Reading the interface of a minibinder against a ketosteroid isomerase homolog

The target, a ketosteroid isomerase homolog from Catalinimonas alkaloidigena: MMELTKKQVVAAEEALIAAMRRNDAEALDPMLHDALIFHTPDGQRVTKAMDLDAHRSGGMVVHTFEVRERHVEIVGDTAVLSFHLNGSASVFGQPMDGQFRYLRVWKWLDRRLQVIGGSFIRIE

The starting binder, 67 residues long: MKYMNKEFFENLPKVLAEMSLETLEKHADRIKDALKKHNPDSPEFKELLKTFEKEIKKKKKEEKKNQ

In silico complex, binder last:
Amino acid sequence: MMELTKKQVVAAEEALIAAMRRNDAEALDPMLHDALIFHTPDGQRVTKAMDLDAHRSGGMVVHTFEVRERHVEIVGDTAVLSFHLNGSASVFGQPMDGQFRYLRVWKWLDRRLQVIGGSFIRIE
Amino acid sequence: MKYMNKEFFENLPKVLAEMSLETLEKHADRIKDALKKHNPDSPEFKELLKTFEKEIKKKKKEEKKNQ
Repeated sequence: MMELTKKQVVAAEEALIAAMRRNDAEALDPMLHDALIFHTPDGQRVTKAMDLDAHRSGGMVVHTFEVRERHVEIVGDTAVLSFHLNGSASVFGQPMDGQFRYLRVWKWLDRRLQVIGGSFIRIE
Repeated sequence: MKYMNKEFFENLPKVLAEMSLETLEKHADRIKDALKKHNPDSPEFKELLKTFEKEIKKKKKEEKKNQ
């Protein structure tokens, strides 16, 4: 029987966001599954390698990641998260602000939670 | 997130002009490394690198004139 808890998933999500705000690719690496795919609102497919490269580039700055209305559904060893993000960030000084609805999927693999997929859409 | 779309690349040279040569070279080295090790076919990172290298050449030329 699956022992994954919502508390564990929330803690993992918070650690992920903190590592992203620091651009800490070394901390992010074990949190992201190698086969990770997520989609941006513009329809771009982003892989783990692309995500880590963006953080390693030195150009990403996160100003605000405000999470609201977070819902967690556990399905066996997998957690599906839905949340609202009020985000303010830039890439090489170019702003990427917005309100977004995120879907993020965590899976318990290799004795840790790893992100295996997700997407986010713009809402206004 | 507007991940490296047309508008991003249109504005990029203006942003890079405000960076020091040292900063530009550090970014370019990281982008080169990512292309070689992780995403050799990324059109976005190829265009990013091209833009950085253009600005680096410009700043090196300017620094020679000021010596």

The target site includes strands bearing T40, Q44, M60, F65, L85, M96, F100 and F120, a helix running through D53 to S57, and loops holding D42, G58 and F92. All structures and binding changes here come from a prediction model, and none is measured. Each mutant is built on the working design, the best so far, and compared with it. Changes always name binder residues.

The starting binder has no reliable pose, so its contacts are unknown. What follows from A34I in helix 2 and F52I in helix 3?

Result: The pair is predicted to be beneficial and becomes the working design. A pose emerges with I34 against target D53, R56 and S57, while I52 only grazes target F92. Isoleucine plausibly fits against the target helix better than alanine, though neither change is tested alone.

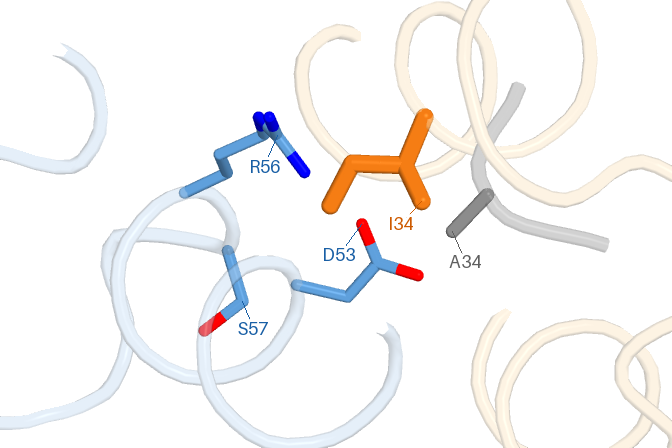
A34I beside target D53, R56 and S57, with the old side chain gray, the new one orange and target residues blue. In every panel, a dashed line is a polar contact in that particular model; a bond that most other predictions lack is treated as absent in the text.

Binder Y3 touches target A54 and forms a backbone hydrogen bond to Q44, N11 grazes target Q94, and F45 meets target D53. How do Y3R, N11F and F45R fare?

Result: They are predicted to be strongly deleterious. No reliable pose remains, so contacts cannot explain the loss, though trading two aromatics for arginines may cost packing.

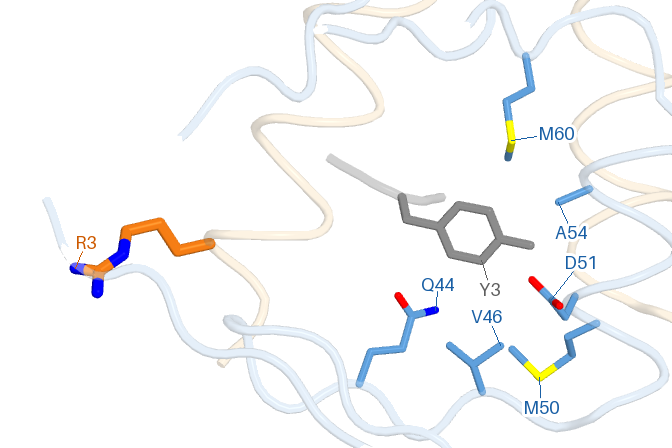
Y3R laid onto the earlier pose, near target Q44, M50 and A54.

Binder M1 rests on target M96 and F120, and F45 on target D53. What do M1F and F45M do?

Result: The prediction is strongly beneficial, and both changes are kept. F1 holds the old contacts and adds target T40 and P41, while M45 still meets D53. A broad ring probably suits this largely nonpolar patch, although the credit is shared.

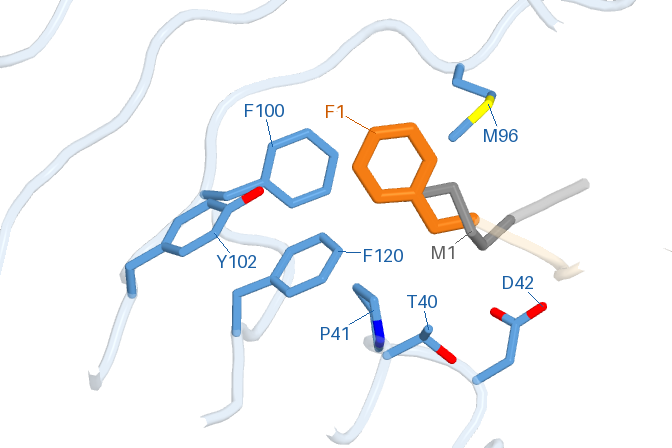
M1F among target T40, P41, M96 and F120.

Binder F1 now covers that patch, Y3 contacts target Q44, V46 and M50, and L16 brushes target F92. What happens with F1G, Y3D and L16Q?

Result: This mutant is predicted to be strongly deleterious. None of the new residues keeps a steady hold on the target, probably because all three give up hydrophobic surface.

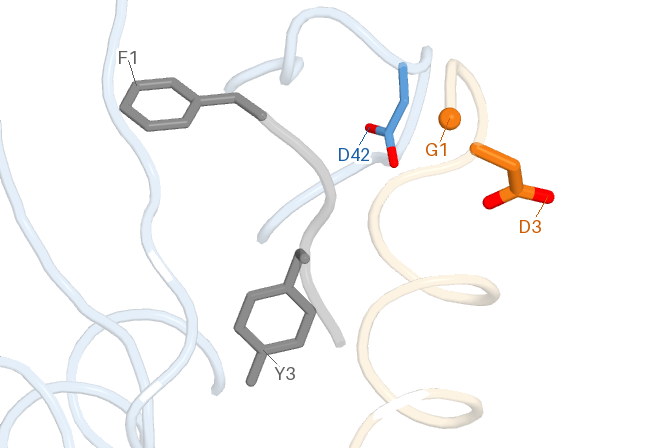
F1G and Y3D near target D42, with the old binder laid onto the new pose.

Binder K2 lies on target D42, H27 touches target G58 and F92 and hydrogen-bonds to the S57 backbone, and T51 has no steady partner. What about K2P, H27Y and T51V?

Result: The trio is predicted to be beneficial and is carried forward. P2 settles on target M60, A89 and V91, and Y27 covers G58, G59 and F92; V51 stays off the interface. Binder F1 now reaches target F65, L85 and G87, while Y3 moves to T40, P41 and F120. Proline may stiffen the N-terminus in a shape that seats F1 among these strands.

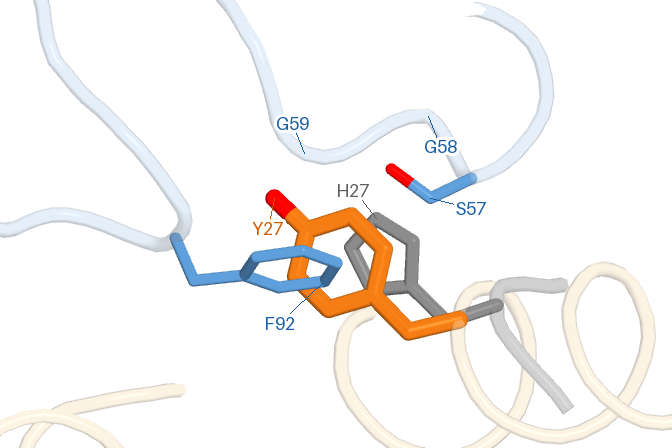
H27Y beside target S57, G58, G59 and F92.

Binder F1 sits in a pocket including target F65, L85 and F100, Y3 lies on target T40, P41 and F120, and H38 on target R56. How do F1M, Y3T and H38R compare?

Result: A deleterious effect is predicted. M1 retains only target F65 and F100, and T3 touches T40 and hydrogen-bonds to Q44. R38 forms a salt bridge with target E26 but approaches the like-charged R56. The new polar bonds apparently do not repay the lost ring packing.

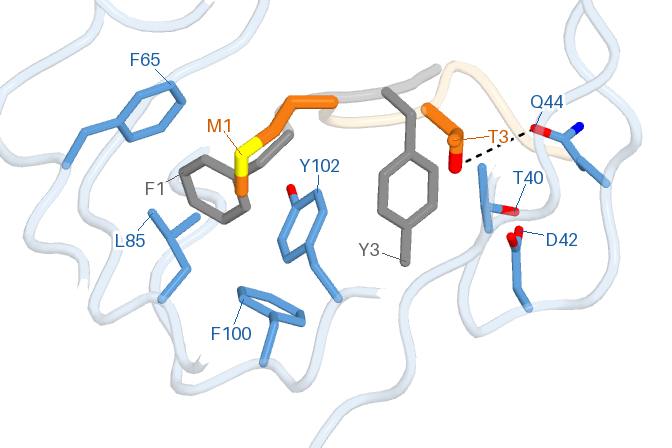
F1M and Y3T near target T40, Q44, F65 and F100.

In helix 1, binder F8 contacts target V91, F92, Q94 and M96, L12 grazes target F92 and Q94, and V15 touches target G93 and Q94. What comes of F8M, L12K and V15A?

Result: Together they are predicted to be strongly deleterious. All three positions lose steady contact, suggesting that this helix face needs nonpolar bulk somewhere to hold the target loop.

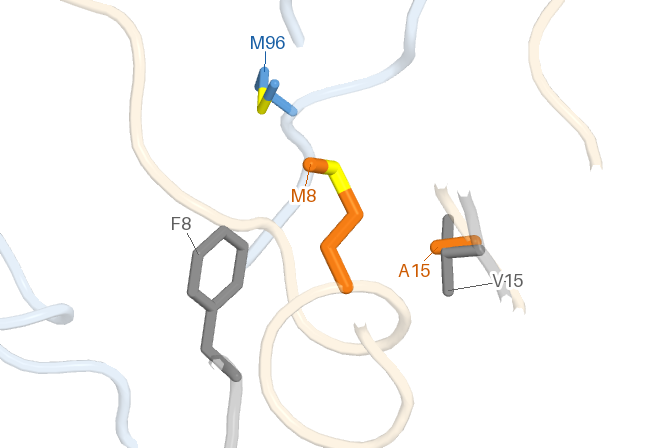
F8M and V15A near target M96, with the old binder laid onto the new pose.

Besides F8 on that loop, binder M19 touches target F92 and N39 hydrogen-bonds to target D53. What is the effect of F8V, M19F and N39R?

Result: The combination is predicted to be deleterious. F19 keeps F92 and R39 forms a salt bridge with D53, but V8 loses target F92 and M96. Valine may be too short to span the surface that the ring covers.

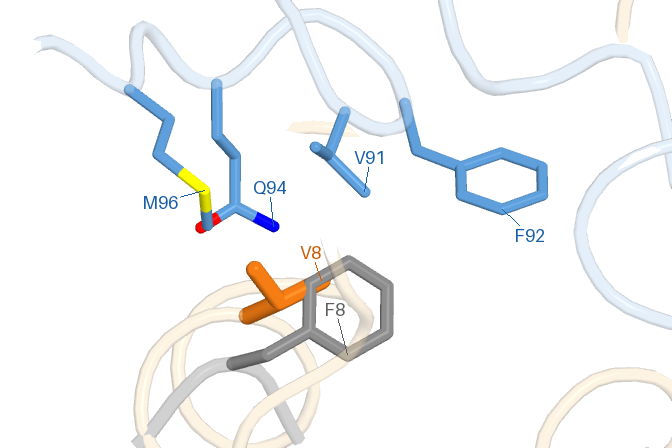
F8V beside target V91, F92, Q94 and M96.

With binder Y3 on target T40, P41 and F120, and M19 on target F92, how do Y3D and M19F perform?

Result: The predicted effect is deleterious. F19 adds target G93, while D3 hydrogen-bonds to T40 but sits near the acidic D42. Binder F1 loses target L85, G87 and S88. Charge repulsion and lost packing may unsettle the whole N-terminus.

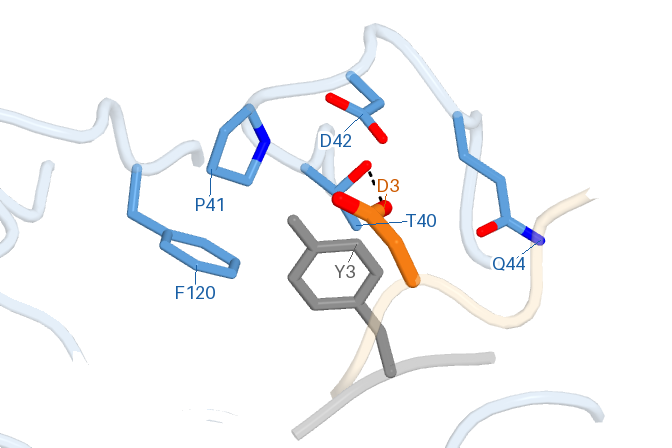
Y3D near target T40, P41, D42 and F120.

Binder P2 touches target M60, A89 and V91, Y3 holds its patch by target P41, and M4 lies on target A54 and V91 with a backbone bond to Q44. What do P2L, Y3F and M4I bring?

Result: These changes are predicted to be deleterious. F3 adds target M96 and F100, but L2 shifts to V46, M50 and A54, and I4 keeps only the backbone bond. Binder F1 loses target G87, S88 and A89. Shape seems to matter here as well as hydrophobicity.

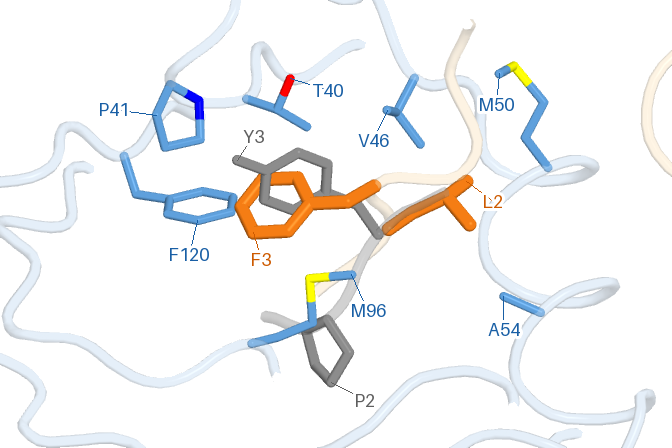
Y3F and P2L among target T40, P41, V46, M50, A54 and F120.

Binder F8 spans target V91, F92, Q94 and M96, and M45 touches target D53. What happens with F8L and M45A?

Result: The pair is predicted to be deleterious. L8 keeps only Q94, A45 loses contact, and binder F1 moves from target F65 and L85 toward A54, S57 and F92. Smaller side chains may let the binder slip from its pose.

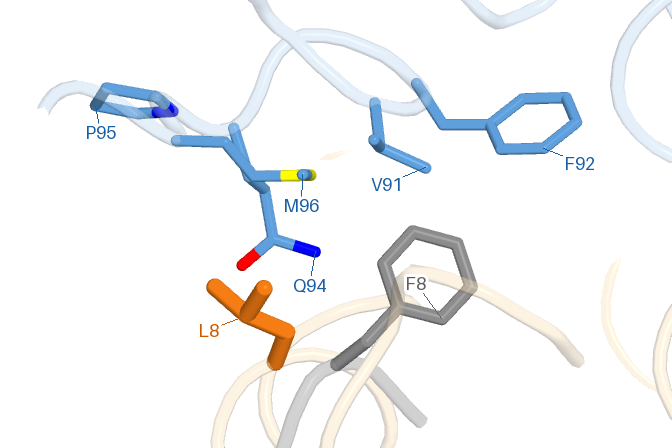
F8L beside target V91, F92, Q94 and M96.

Binder L12 and I31 both graze target F92, and I34 lies on target D53, R56 and S57. How do L12A, I31D and I34A fare?

Result: A strongly deleterious outcome is predicted. A12 and D31 no longer reach F92, and A34 only brushes D53 and R56. The thinner packing at position 34 is a likely contributor, and the other two changes may disturb the binder's own core.

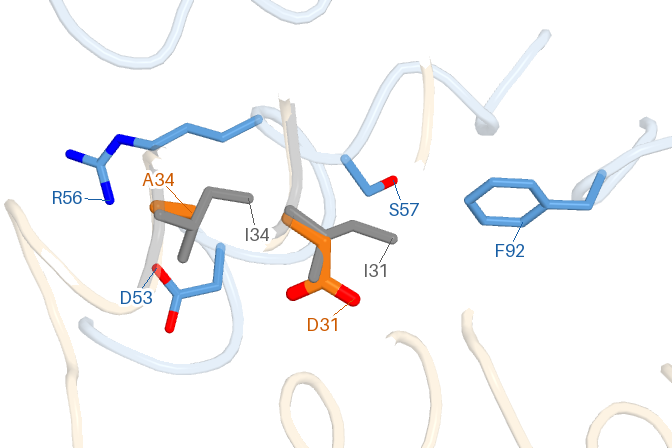
I34A and I31D near target D53, R56, S57 and F92.

What if binder Y3, on target T40, P41 and F120, and M45, on target D53, undergo Y3N and M45N?

Result: The mutant is predicted to be strongly deleterious. N3 hydrogen-bonds to target D42 and N45 to D53, while binder F1 loses target L85, G87 and S88. Such bonds compete with water and probably make poor substitutes for packing.

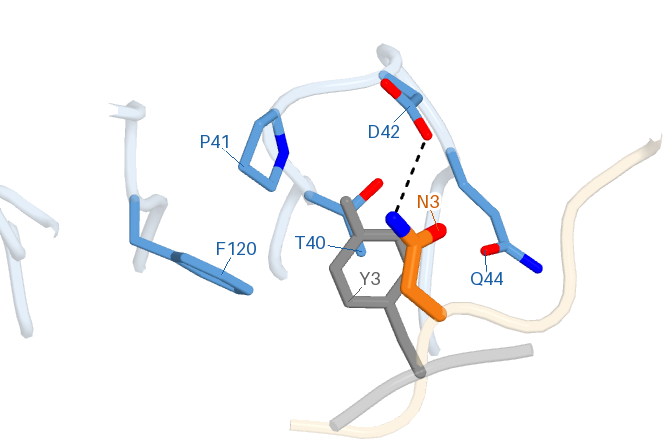
Y3N near target T40, P41, D42 and F120.

Binder E7 grazes target Q94, L12 grazes target F92 and Q94, and I34 meets the target helix. What follows from E7G, L12I and I34T?

Result: The set is predicted to be strongly deleterious. I12 packs more closely, but G7 loses contact and T34 keeps only target D53, giving up R56 and S57. Position 34 again seems to need bulk, and glycine may also loosen helix 1.

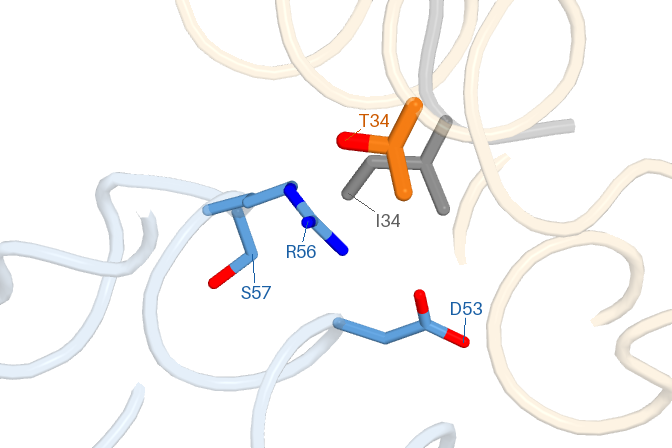
I34T beside target D53, R56 and S57.

Binder V15 touches target G93 and Q94, R30 lies on target S57 and G58 and bonds to the R56 backbone, and N39 packs and hydrogen-bonds with target D53. What about V15A, R30K and N39S?

Result: This is predicted to be beneficial, and the mutant becomes the working design. A15 keeps Q94, K30 keeps S57 and G58, and S39 keeps the hydrogen bond. Binder N5 gains packing on target D42, but the contacts do not really explain the gain. V15A is tolerated here, which points to F8M or L12K in its earlier appearance.

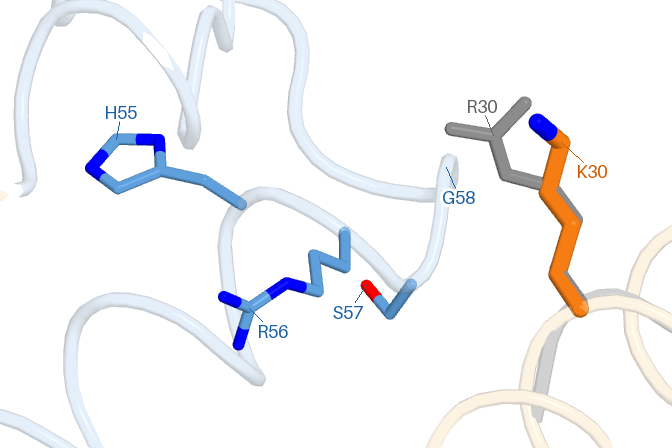
R30K near target R56, S57 and G58.

Binder F1 occupies its pocket with a backbone bond to target Y102, P2 rests on target M60, A89 and V91, and H38 hydrogen-bonds to target R56. What do F1M, P2K and H38G do?

Result: The three are predicted to be deleterious. M1 touches only target M60, K2 merely brushes Q44 and M96, and G38 has no steady contact. Without the ring and the proline, the N-terminus apparently slides out of the pocket.

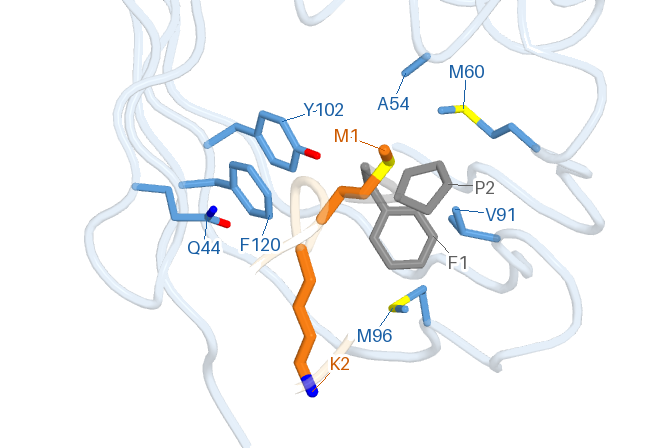
F1M and P2K near target Q44, M60, V91, M96 and Y102.

Binder L12 grazes target F92 and Q94, and Y27 covers target G58, G59 and F92. How do L12E and Y27F compare?

Result: The prediction is strongly deleterious. F27 keeps the same partners and E12 hydrogen-bonds to Q94, but binder N5 loses target D42 and F8 loses its packing on Q94. A charge beside this hydrophobic face is the likelier cause, though the lost hydroxyl cannot be excluded.

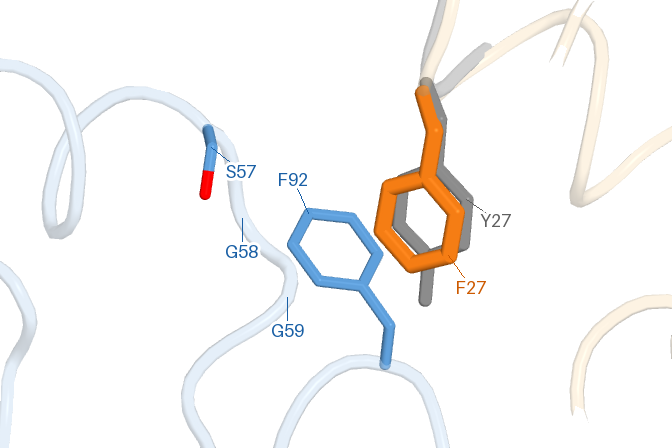
Y27F beside target G58, G59 and F92.

Binder P2 and F8 both touch target V91, with P2 also on M60 and A89, and F8 on F92, Q94 and M96. What comes of P2L and F8Q?

Result: They are predicted to be deleterious. L2 moves to target A54, and Q8 keeps Q94 and bonds to the P95 backbone but loses V91, F92 and M96. Binder F1 loses target L85, G87 and S88, again suggesting that its seating depends on its neighbors.

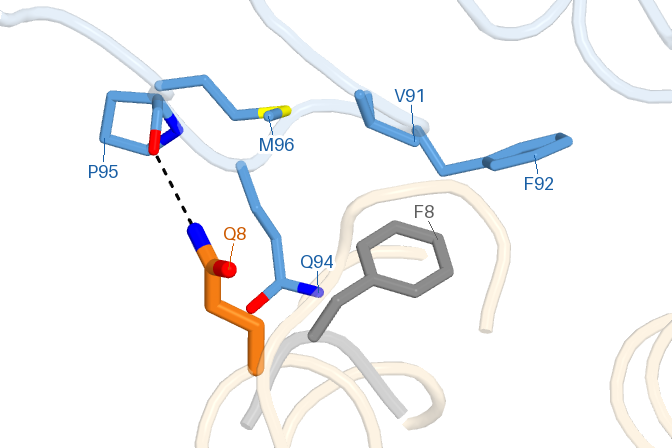
F8Q beside target V91, F92, Q94, P95 and M96.

The best design overall is the one that gains V15A, R30K and N39S. It has a confidently modelled interface and is predicted to bind far better than the start.

Its sequence: FPYMNKEFFENLPKALAEMSLETLEKYADKIKDILKKHSPDSPEMKELLKVIEKEIKKKKKEEKKNQ

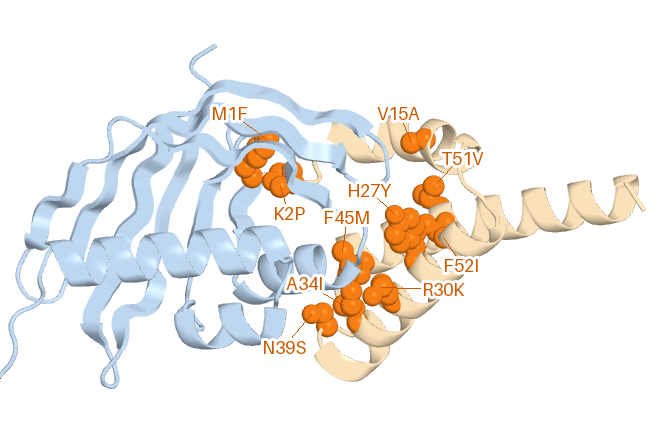
The final complex, with the target pale blue, the binder pale orange and side chains that differ from the start as orange spheres.

For this target, the predictions favor a shaped, hydrophobic N-terminus: F1 in the pocket of target F65, L85 and F100, P2 on target M60, A89 and V91, Y3 on target T40, P41 and F120, and M4 packing nearby with a backbone bond to target Q44. Around target F92 they favor an aromatic at binder position 8, leucine at 12 and tyrosine at 27. Along the target helix they favor a bulky nonpolar side chain at binder position 34, supported by H38 at target R56 and by S39 and M45 at target D53.

The predictions disfavor shrinking the rings at binder positions 1, 3 and 8, replacing P2, putting an acid near target D42 or a charge at binder position 12, and trading packing for hydrogen bonds. Because every mutant combines changes, each single-position preference remains an inference.